The target is an EF-hand domain-containing protein from Boreoeutheria.

Target sequence: MDHSNIVSMFEMMDTSNKGTISFVQYREGLKTLGLLNEDEVLKDDGHAITLEKFRAEVCIRPASPQAFARKF

Starting antibody Fv, with each chain numbered sequentially: VH: QVQLVESGPEMRKPGESLKISCKTSGYTSTDYFIAWVRQLPGKGLQWMGIILPSSSIKRYHPSVQGHVTMSTDSSLTTAYLQWSSLKASDTGIYYCARTDVSSSRGLQFDSWGQGTLVTVSS VL: DIQLTQSPDSLAVSLGERATINCKSSQSLYDSFFGQNALAWYQHKSGQPPKLLFFWASNRASGVSDRFSGSGSGTDFTLTIDNLQAEDVALYYCQHYLNFSYNFGQGTKLEIK

Predicted structure:
């Protein structure tokens, strides 16, 4: 996923334009992109997620084979 | 104050297992990768990998992929580096460091542990 | 994989003079997300952890003397130490941090002539 698509997705979730998204939005964003394994549990530390952190998660994670196949 | 405190020096024989630790404090651990960096005798600094405590996502340098494992504890404040089977060539100093992932301040290693000496010999 | 090559491997410079250390990367270090060159410099003295000197090529880290300067872009970067002092004797490393990879150069040993 290129960085413009990452920024666009983040901006759609950040409807209040705060520069952060909630943990729930972050987790659902990773799921939507096929980057969260079904067995994986993300740990919520209570802090809002910045664009930079969302980008890091998206860039490092391999796409799941099932999610990639559905995006064709 | 930001602190990364590593476990003490270790002596082992080839083939033995080892787990060393890096305990972090004074900052939000989920905003930073923990990186491991080693210095082998007569060599420079070598990046080994990064781990993000909040997601357990890991990335290893190819030279150590499959040879070491990184992990964190349930509190997300202690990072571990472990070998299932040490080699004599693993002898060296192992540092942990942090790198910011939650801001535009930079991705450099801005804070370091004191280093752990690992000696592997027959 | 991005390789960093430093030059020289070692140098000796008289007190009060200028030391210059170069770092060349096999690829551009420009990070389009941050709009900056993803390069850092470190000082490493025996018995201590490495100390950050510069990030984004030219941004001085807190507590670093203004005798030090970092410059360069793309593939060519320079660390300069003016008015060399005895406490500047150390190993110096460049490091890139592009695309979640963090390779160091091989290091440069700086000594007093």
């Amino acid at each position: 996923m290129d960085h413009s698509n990452i920024v666009s997705m983040f901006e759609m979730m950040d409807t209040s334009n705060k520069g952060t998204i909630s943990f729930v939005q972050y987790r659902e964003g990773l799921k939507t992109l096929g980057l969260l394994n079904e067995d994986e549990v993300l740990k919520d530390d209570g802090h809002a997620i910045t664009l930079e952190k969302f980008r890091a998660e998206v860039c490092i994670r391999p796409a799941s084979p099932q999610a990639f196949a559905r995006k064709f | 104050q930001v602190q990364l405190v590593e476990s003490g020096p270790e002596m082992r024989k080839p083939g033995e297992s080892l787990k060393i630790s890096c305990k972090t404090s004074g900052y939000t651990s989920t905003d930073y990768f923990i990186a491991w960096v080693r210095q082998l005798p007569g060599k420079g600094l070598q990046w080994m990998g990064i781990i993000l405590p909040s997601s357990s996502i890991k990335r290893y340098h190819p030279s150590v992929q499959g040879h070491v494992t990184m992990s964190t504890d349930s509190s997300l404040t202690t990072a571990y580096l472990q070998w299932s089977s040490l080699k004599a060539s693993d002898t060296g100093i192992y540092y942990c460091a942090r790198t910011d992932v939650s801001s535009s301040r930079g991705l450099q290693f801005d804070s370091w542990g004191q280093g752990t000496l690992v000696t592997v010999s027959s | 994989d991005i390789q960093l090559t430093q030059s020289p491997d070692s140098l000796a410079v008289s007190l009060g003079e200028r030391a210059t250390i170069n770092c060349k990367s096999s690829q551009s270090l420009y990070d389009s997300f941050f709009g900056q060159n993803a390069l850092a410099w470190y000082q490493h003295k025996s018995g201590q952890p490495p100390k950050l000197l510069f990030f984004w090529a030219s941004n001085r880290a807190s507590g670093v003397s203004d005798r030090f300067s970092g410059s360069g872009s793309g593939t060519d970067f320079t660390l300069t130490i003016d008015n060399l002092q005895a406490e500047d004797v150390a190993l110096y490393y460049c490091q890139h941090y592009l695309n979640f990879s963090y390779n160091f150069g091989q290091g440069t040993k700086l000594e007093i002539k």

All structures and effects on binding described here come from computational predictions of the complex, not from measurements.

The first mutant carries L:F100→Y in CDR-L3 (L: marks the light chain, H: the heavy chain, and target residues have no prefix). The phenylalanine lies against R55, A56, C59 and I60. The thing to know about this mutation is that it leaves the predicted interaction about the same, so it is not kept. Tyrosine hydrogen-bonds to R55 and retains the other contacts, which suggests that the shared ring matters more than the hydroxyl.

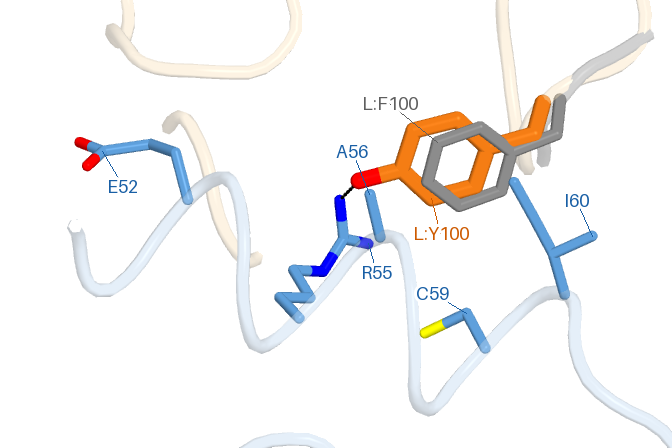
L:F100→Y, with the old side chain in gray, the new one in orange, and target residues E52, R55, A56, C59 and I60 in blue. These views use one predicted model apiece and draw its polar contacts as dashes; the description keeps to bonds found in a majority of the models.

H:V101→A shortens a CDR-H3 residue whose backbone hydrogen-bonds to the backbone of K53. Under this mutation, predicted affinity goes down sharply, and valine stays. The mutant cannot be placed reliably on the target, so its contacts offer no explanation. Alanine has the same backbone groups, but valine's branched side chain may be needed to position them.

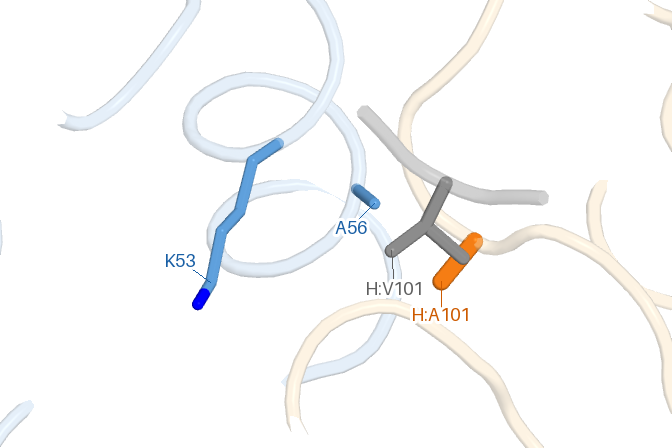
H:V101→A, with target residues K53 and A56.

H:S54→W enlarges a CDR-H2 serine that only grazes L42, K43, K53 and E57. Given this mutation, binding is expected to improve, and the mutant becomes the best design so far. Tryptophan hydrogen-bonds to Y26 and E57 and rests against K53 and E57. Elsewhere, H:I50 and H:L52 meet I60, and H:V101 meets A56. The large indole probably reaches surface that serine cannot, although a shift in how the loop sits may also contribute.

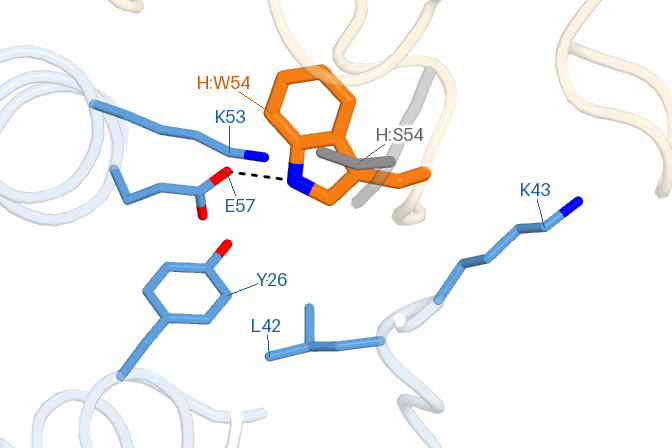
H:S54→W, with target residues Y26, L42, K43, K53 and E57.

On this background, H:L52→I alters a CDR-H2 leucine that touches I60. The predicted outcome for engagement of the target is essentially no change, and leucine is retained. Isoleucine also touches I60, while H:I50 loses that contact. The two similarly sized hydrophobic side chains seem to do much the same job.

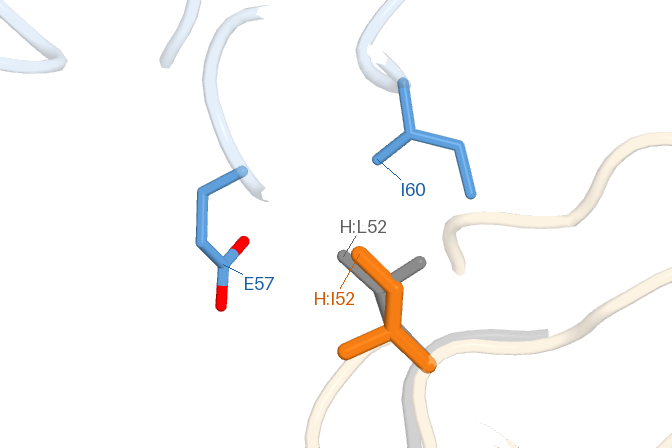
H:L52→I, with target residues E57 and I60.

H:S104→P replaces a CDR-H3 serine in glancing contact with E52. For this mutant, predicted affinity rises relative to the best design so far, and proline is carried forward. It settles against E52, while H:R59 gains a hydrogen bond to the I60 backbone and H:I50 loses touch with I60. Proline restricts the backbone and may favor a turn that suits this surface.

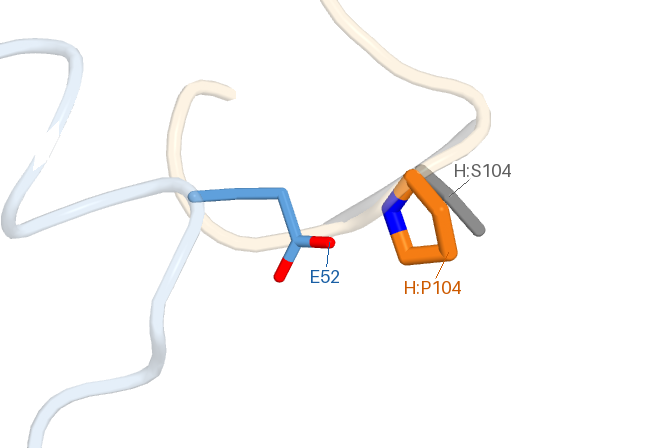
H:S104→P, with target residue E52.

H:F33→A removes a CDR-H1 ring that leans on I60. Computed affinity following this mutation turns out lower, so phenylalanine stays. Alanine makes no lasting contact with the target. H:L52 and H:S55 pick up interactions with E57, and the H:R59 hydrogen bond moves to the C59 backbone, but these adjustments apparently cannot replace the ring's hydrophobic contact.

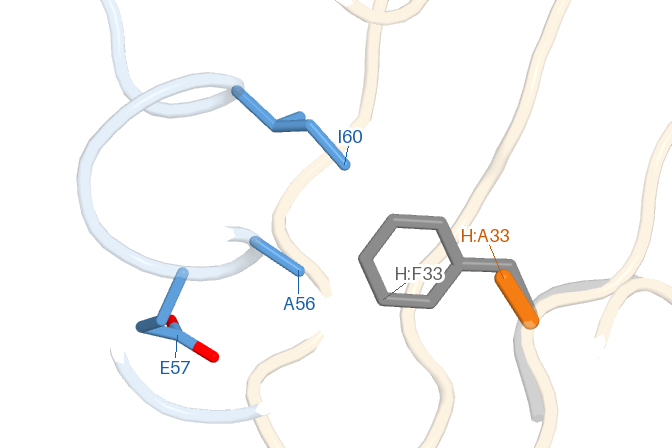
H:F33→A, with target residues A56, E57 and I60.

H:L52→S puts a small polar residue in place of the leucine beside I60. This mutation strengthens the predicted interaction and joins H:W54 and H:P104 in the best design so far. Serine hydrogen-bonds to E57, H:F33 extends onto A56 and E57, and H:W54 reaches F23. The hydrogen bonds from H:W54 to Y26 and E57, and from H:R59 to I60, are lost. Unlike leucine or isoleucine, serine offers the glutamate a hydroxyl, and its small size probably lets the neighboring rings settle closer.

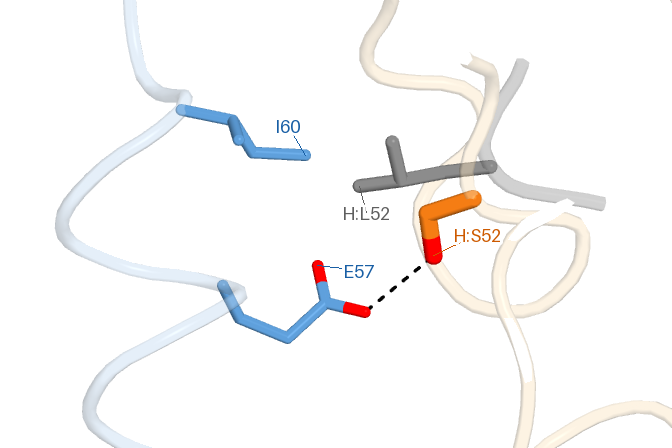
H:L52→S, with target residues E57 and I60.

H:T30→Y changes a CDR-H1 threonine that sits against D45 and hydrogen-bonds to it, while its backbone bonds to K53. Under this mutation, modelled affinity goes down, and threonine is retained. Tyrosine keeps the backbone bond and touches H47 and K53, but gives up D45. Contacts of H:T28 with H47, H:W54 with I49 and L:F34 with E52 also disappear, although L:F33 gains V7. The ring likely carries its hydroxyl too far out to serve the aspartate.

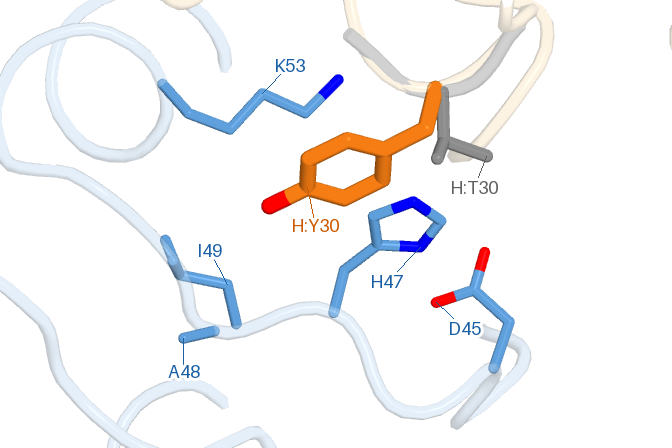
H:T30→Y, with target residues D45, H47, A48, I49 and K53.

H:F33→A is now made in the design containing H:S52, where the ring covers A56 and E57 as well as I60. Given this mutation, binding is expected to be greatly diminished, and it is discarded. Alanine again has no stable partner, despite new contacts from H:I50 to I60, H:I57 to E40 and the H:S74 backbone to K43. The penalty is plausibly larger than before because the ring now covers more of the target.

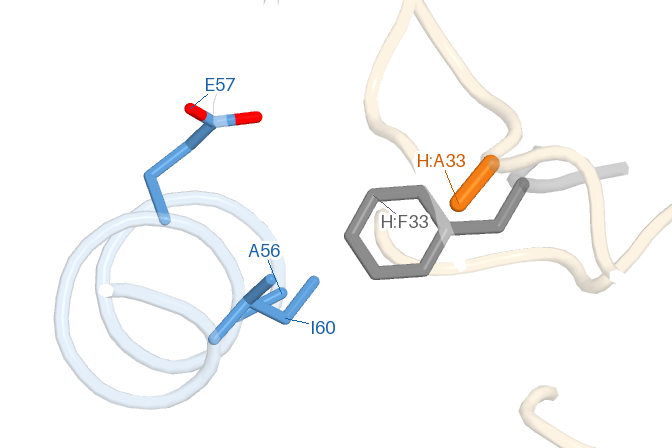
H:F33→A, with target residues A56, E57 and I60.

H:S102→I replaces a CDR-H3 serine whose backbone hydrogen-bonds to T50. The predicted outcome for engagement of the target is a loss, so serine stays. Isoleucine lies against E52 and K53, but the T50 bond is gone, as is the backbone bond between H:V101 and K53. H:T28 and H:T30 also lose their close fit to H47 and D45. The added bulk seems to push the loop out of register.

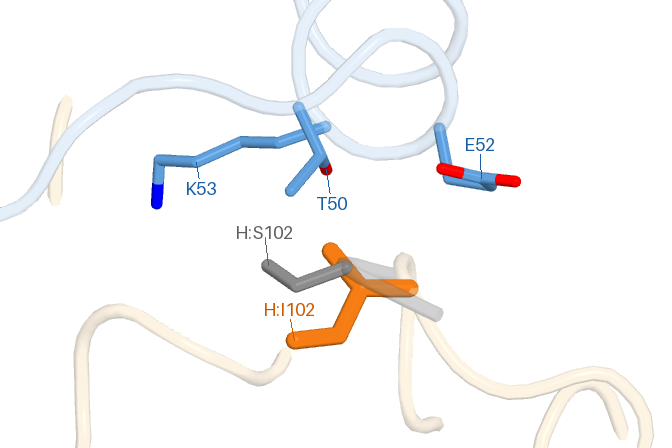
H:S102→I, with target residues T50, E52 and K53.

L:F34→S removes a CDR-L1 ring that rests on E52. For this mutant, predicted affinity stays about level, and the change is not adopted. Serine makes no persistent contact and L:F33 loses E52, while H:P104 closes against that glutamate. An aromatic ring beside a charged side chain may contribute little, or the proline may compensate.

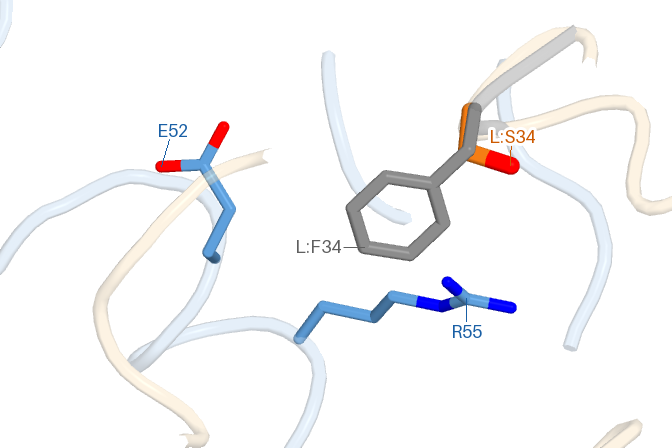
L:F34→S, with target residues E52 and R55.

H:S103→W enlarges a CDR-H3 serine that just brushes E52. Computed affinity turns out lower, and serine is retained. Tryptophan makes fuller contact with E52, but the H:V101 backbone bond to K53 breaks, and H:T28 and H:T30 again loosen from H47 and D45. The resemblance to H:S102→I suggests that bulk in this stretch gains local contact at the expense of the wider fit.

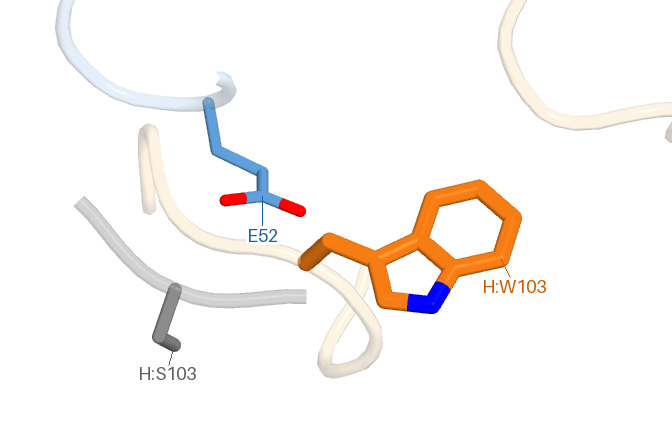
H:S103→W, with target residue E52.

H:P104→N exchanges the CDR-H3 proline, which in the best design so far only skims E52. This mutation leaves the predicted interaction essentially alone, and proline stays. Asparagine is just as marginal a neighbor of E52, so direct contact does not explain proline's earlier advantage over serine. Both proline and asparagine are common in turns, and they may support a similar loop shape.

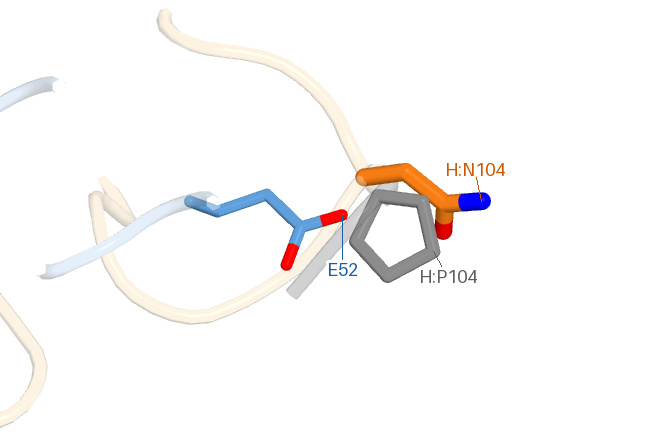
H:P104→N, with target residue E52.

H:W54→V shrinks the CDR-H2 tryptophan, which now nestles among F23, Y26, I49, K53 and E57 and hydrogen-bonds to the K43 backbone. Under this mutation, predicted affinity goes down, and tryptophan is kept. Valine holds only a backbone-to-backbone bond with K43. New contacts from H:R59 to I60, H:P104 to E52 and L:F34 to R55 apparently do not offset the loss of the indole.

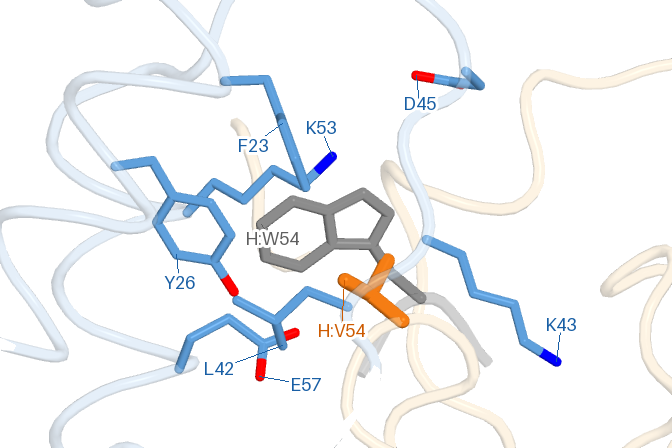
H:W54→V, with target residues including F23, Y26, K43, K53 and E57.

H:W54→G removes that same side chain entirely from its site by F23, Y26 and I49. Given this mutation, binding is expected to be about unaltered, and the design keeps tryptophan. Like valine, glycine makes only the backbone bond to K43. H:P104 gains E52 and L:F33 gains V7, while L:F100 loses R55. These contacts do not explain why glycine fares better than valine. Its flexibility may allow a loop shape that makes up for the missing ring, one less accessible to valine or serine.

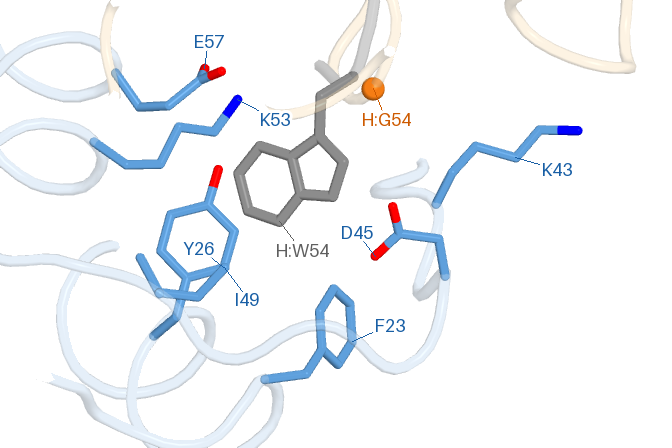
H:W54→G, with target residues including F23, Y26, K43, I49, K53 and E57.

H:I57→D introduces a charge at a CDR-H2 position that touches I60 and R61. The predicted outcome for engagement is no real change, so isoleucine remains. Aspartate preserves both contacts, adds P62 and forms a salt bridge with R61, but it also lies near E40 and E57. Attraction to the arginine and repulsion from the glutamates probably cancel.

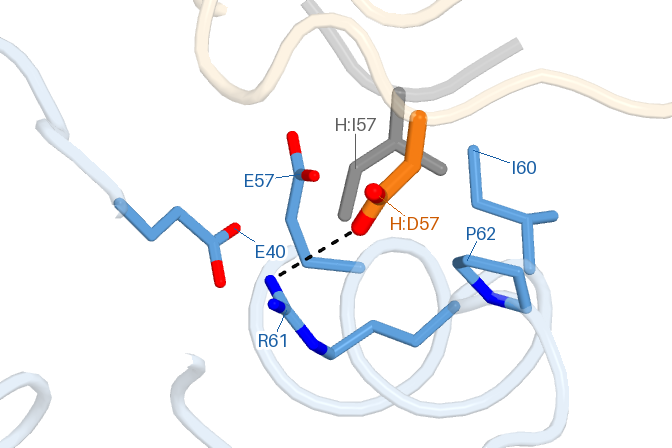
H:I57→D, with target residues E40, E57, I60, R61 and P62.

H:S55→V replaces a CDR-H2 serine that hydrogen-bonds to E57. For this mutant, predicted affinity falls relative to the best design so far, and serine stays. Valine touches L42 instead, and L:F100 loses I60. Although H:W54 gains K43, H:P104 gains E52 and L:F33 gains V7, depriving E57 of a hydroxyl partner likely costs more.

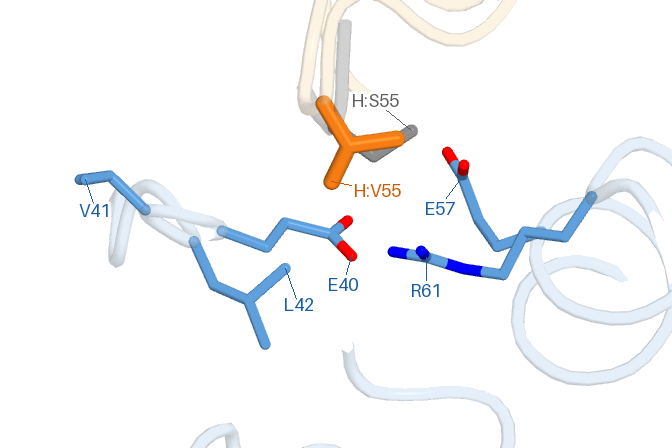
H:S55→V, with target residues E40, V41, L42, E57 and R61.

The best design overall combines H:S54→W, H:S104→P and H:L52→S. It is predicted to bind far better than the starting antibody, although confidence in its modelled interface is only moderate.

Final sequence: VH: QVQLVESGPEMRKPGESLKISCKTSGYTSTDYFIAWVRQLPGKGLQWMGIISPWSSIKRYHPSVQGHVTMSTDSSLTTAYLQWSSLKASDTGIYYCARTDVSSPRGLQFDSWGQGTLVTVSS VL: DIQLTQSPDSLAVSLGERATINCKSSQSLYDSFFGQNALAWYQHKSGQPPKLLFFWASNRASGVSDRFSGSGSGTDFTLTIDNLQAEDVALYYCQHYLNFSYNFGQGTKLEIK

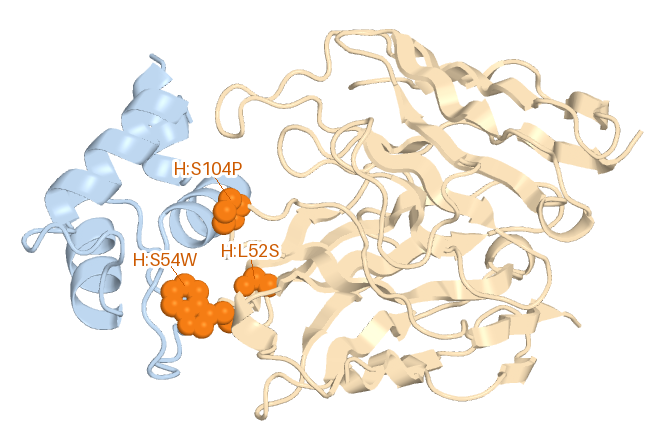
The whole final complex, with the target in pale blue, the binder in pale orange, and the side chains that differ from the start as orange spheres.

The predictions favor a binder that covers the target helix from E52 to I60 with aromatic rings and meets its acidic side chain E57 with small hydroxyl groups. H:F33 supplies a ring over A56, E57 and I60, and either phenylalanine or tyrosine serves at L:100, beside R55 and C59. Serines at H:52 and H:55 hydrogen-bond to E57, and threonine at H:30 does the same for D45 in the nearby loop. At H:54, tryptophan reaches F23, Y26 and I49, though glycine fares about as well. In CDR-H3, the predictions favor valine at H:101 and small residues at H:102 and H:103, which preserve the backbone bonds to K53 and T50, followed by proline or asparagine at H:104.

The changes to avoid, on the same predictions, are alanine at H:33 or H:101, valine at H:54 or H:55, and bulky side chains at H:30, H:102 or H:103, where new contacts come at the cost of existing hydrogen bonds. Serine at L:34 and aspartate at H:57 are tolerated, but neither brings a predicted gain.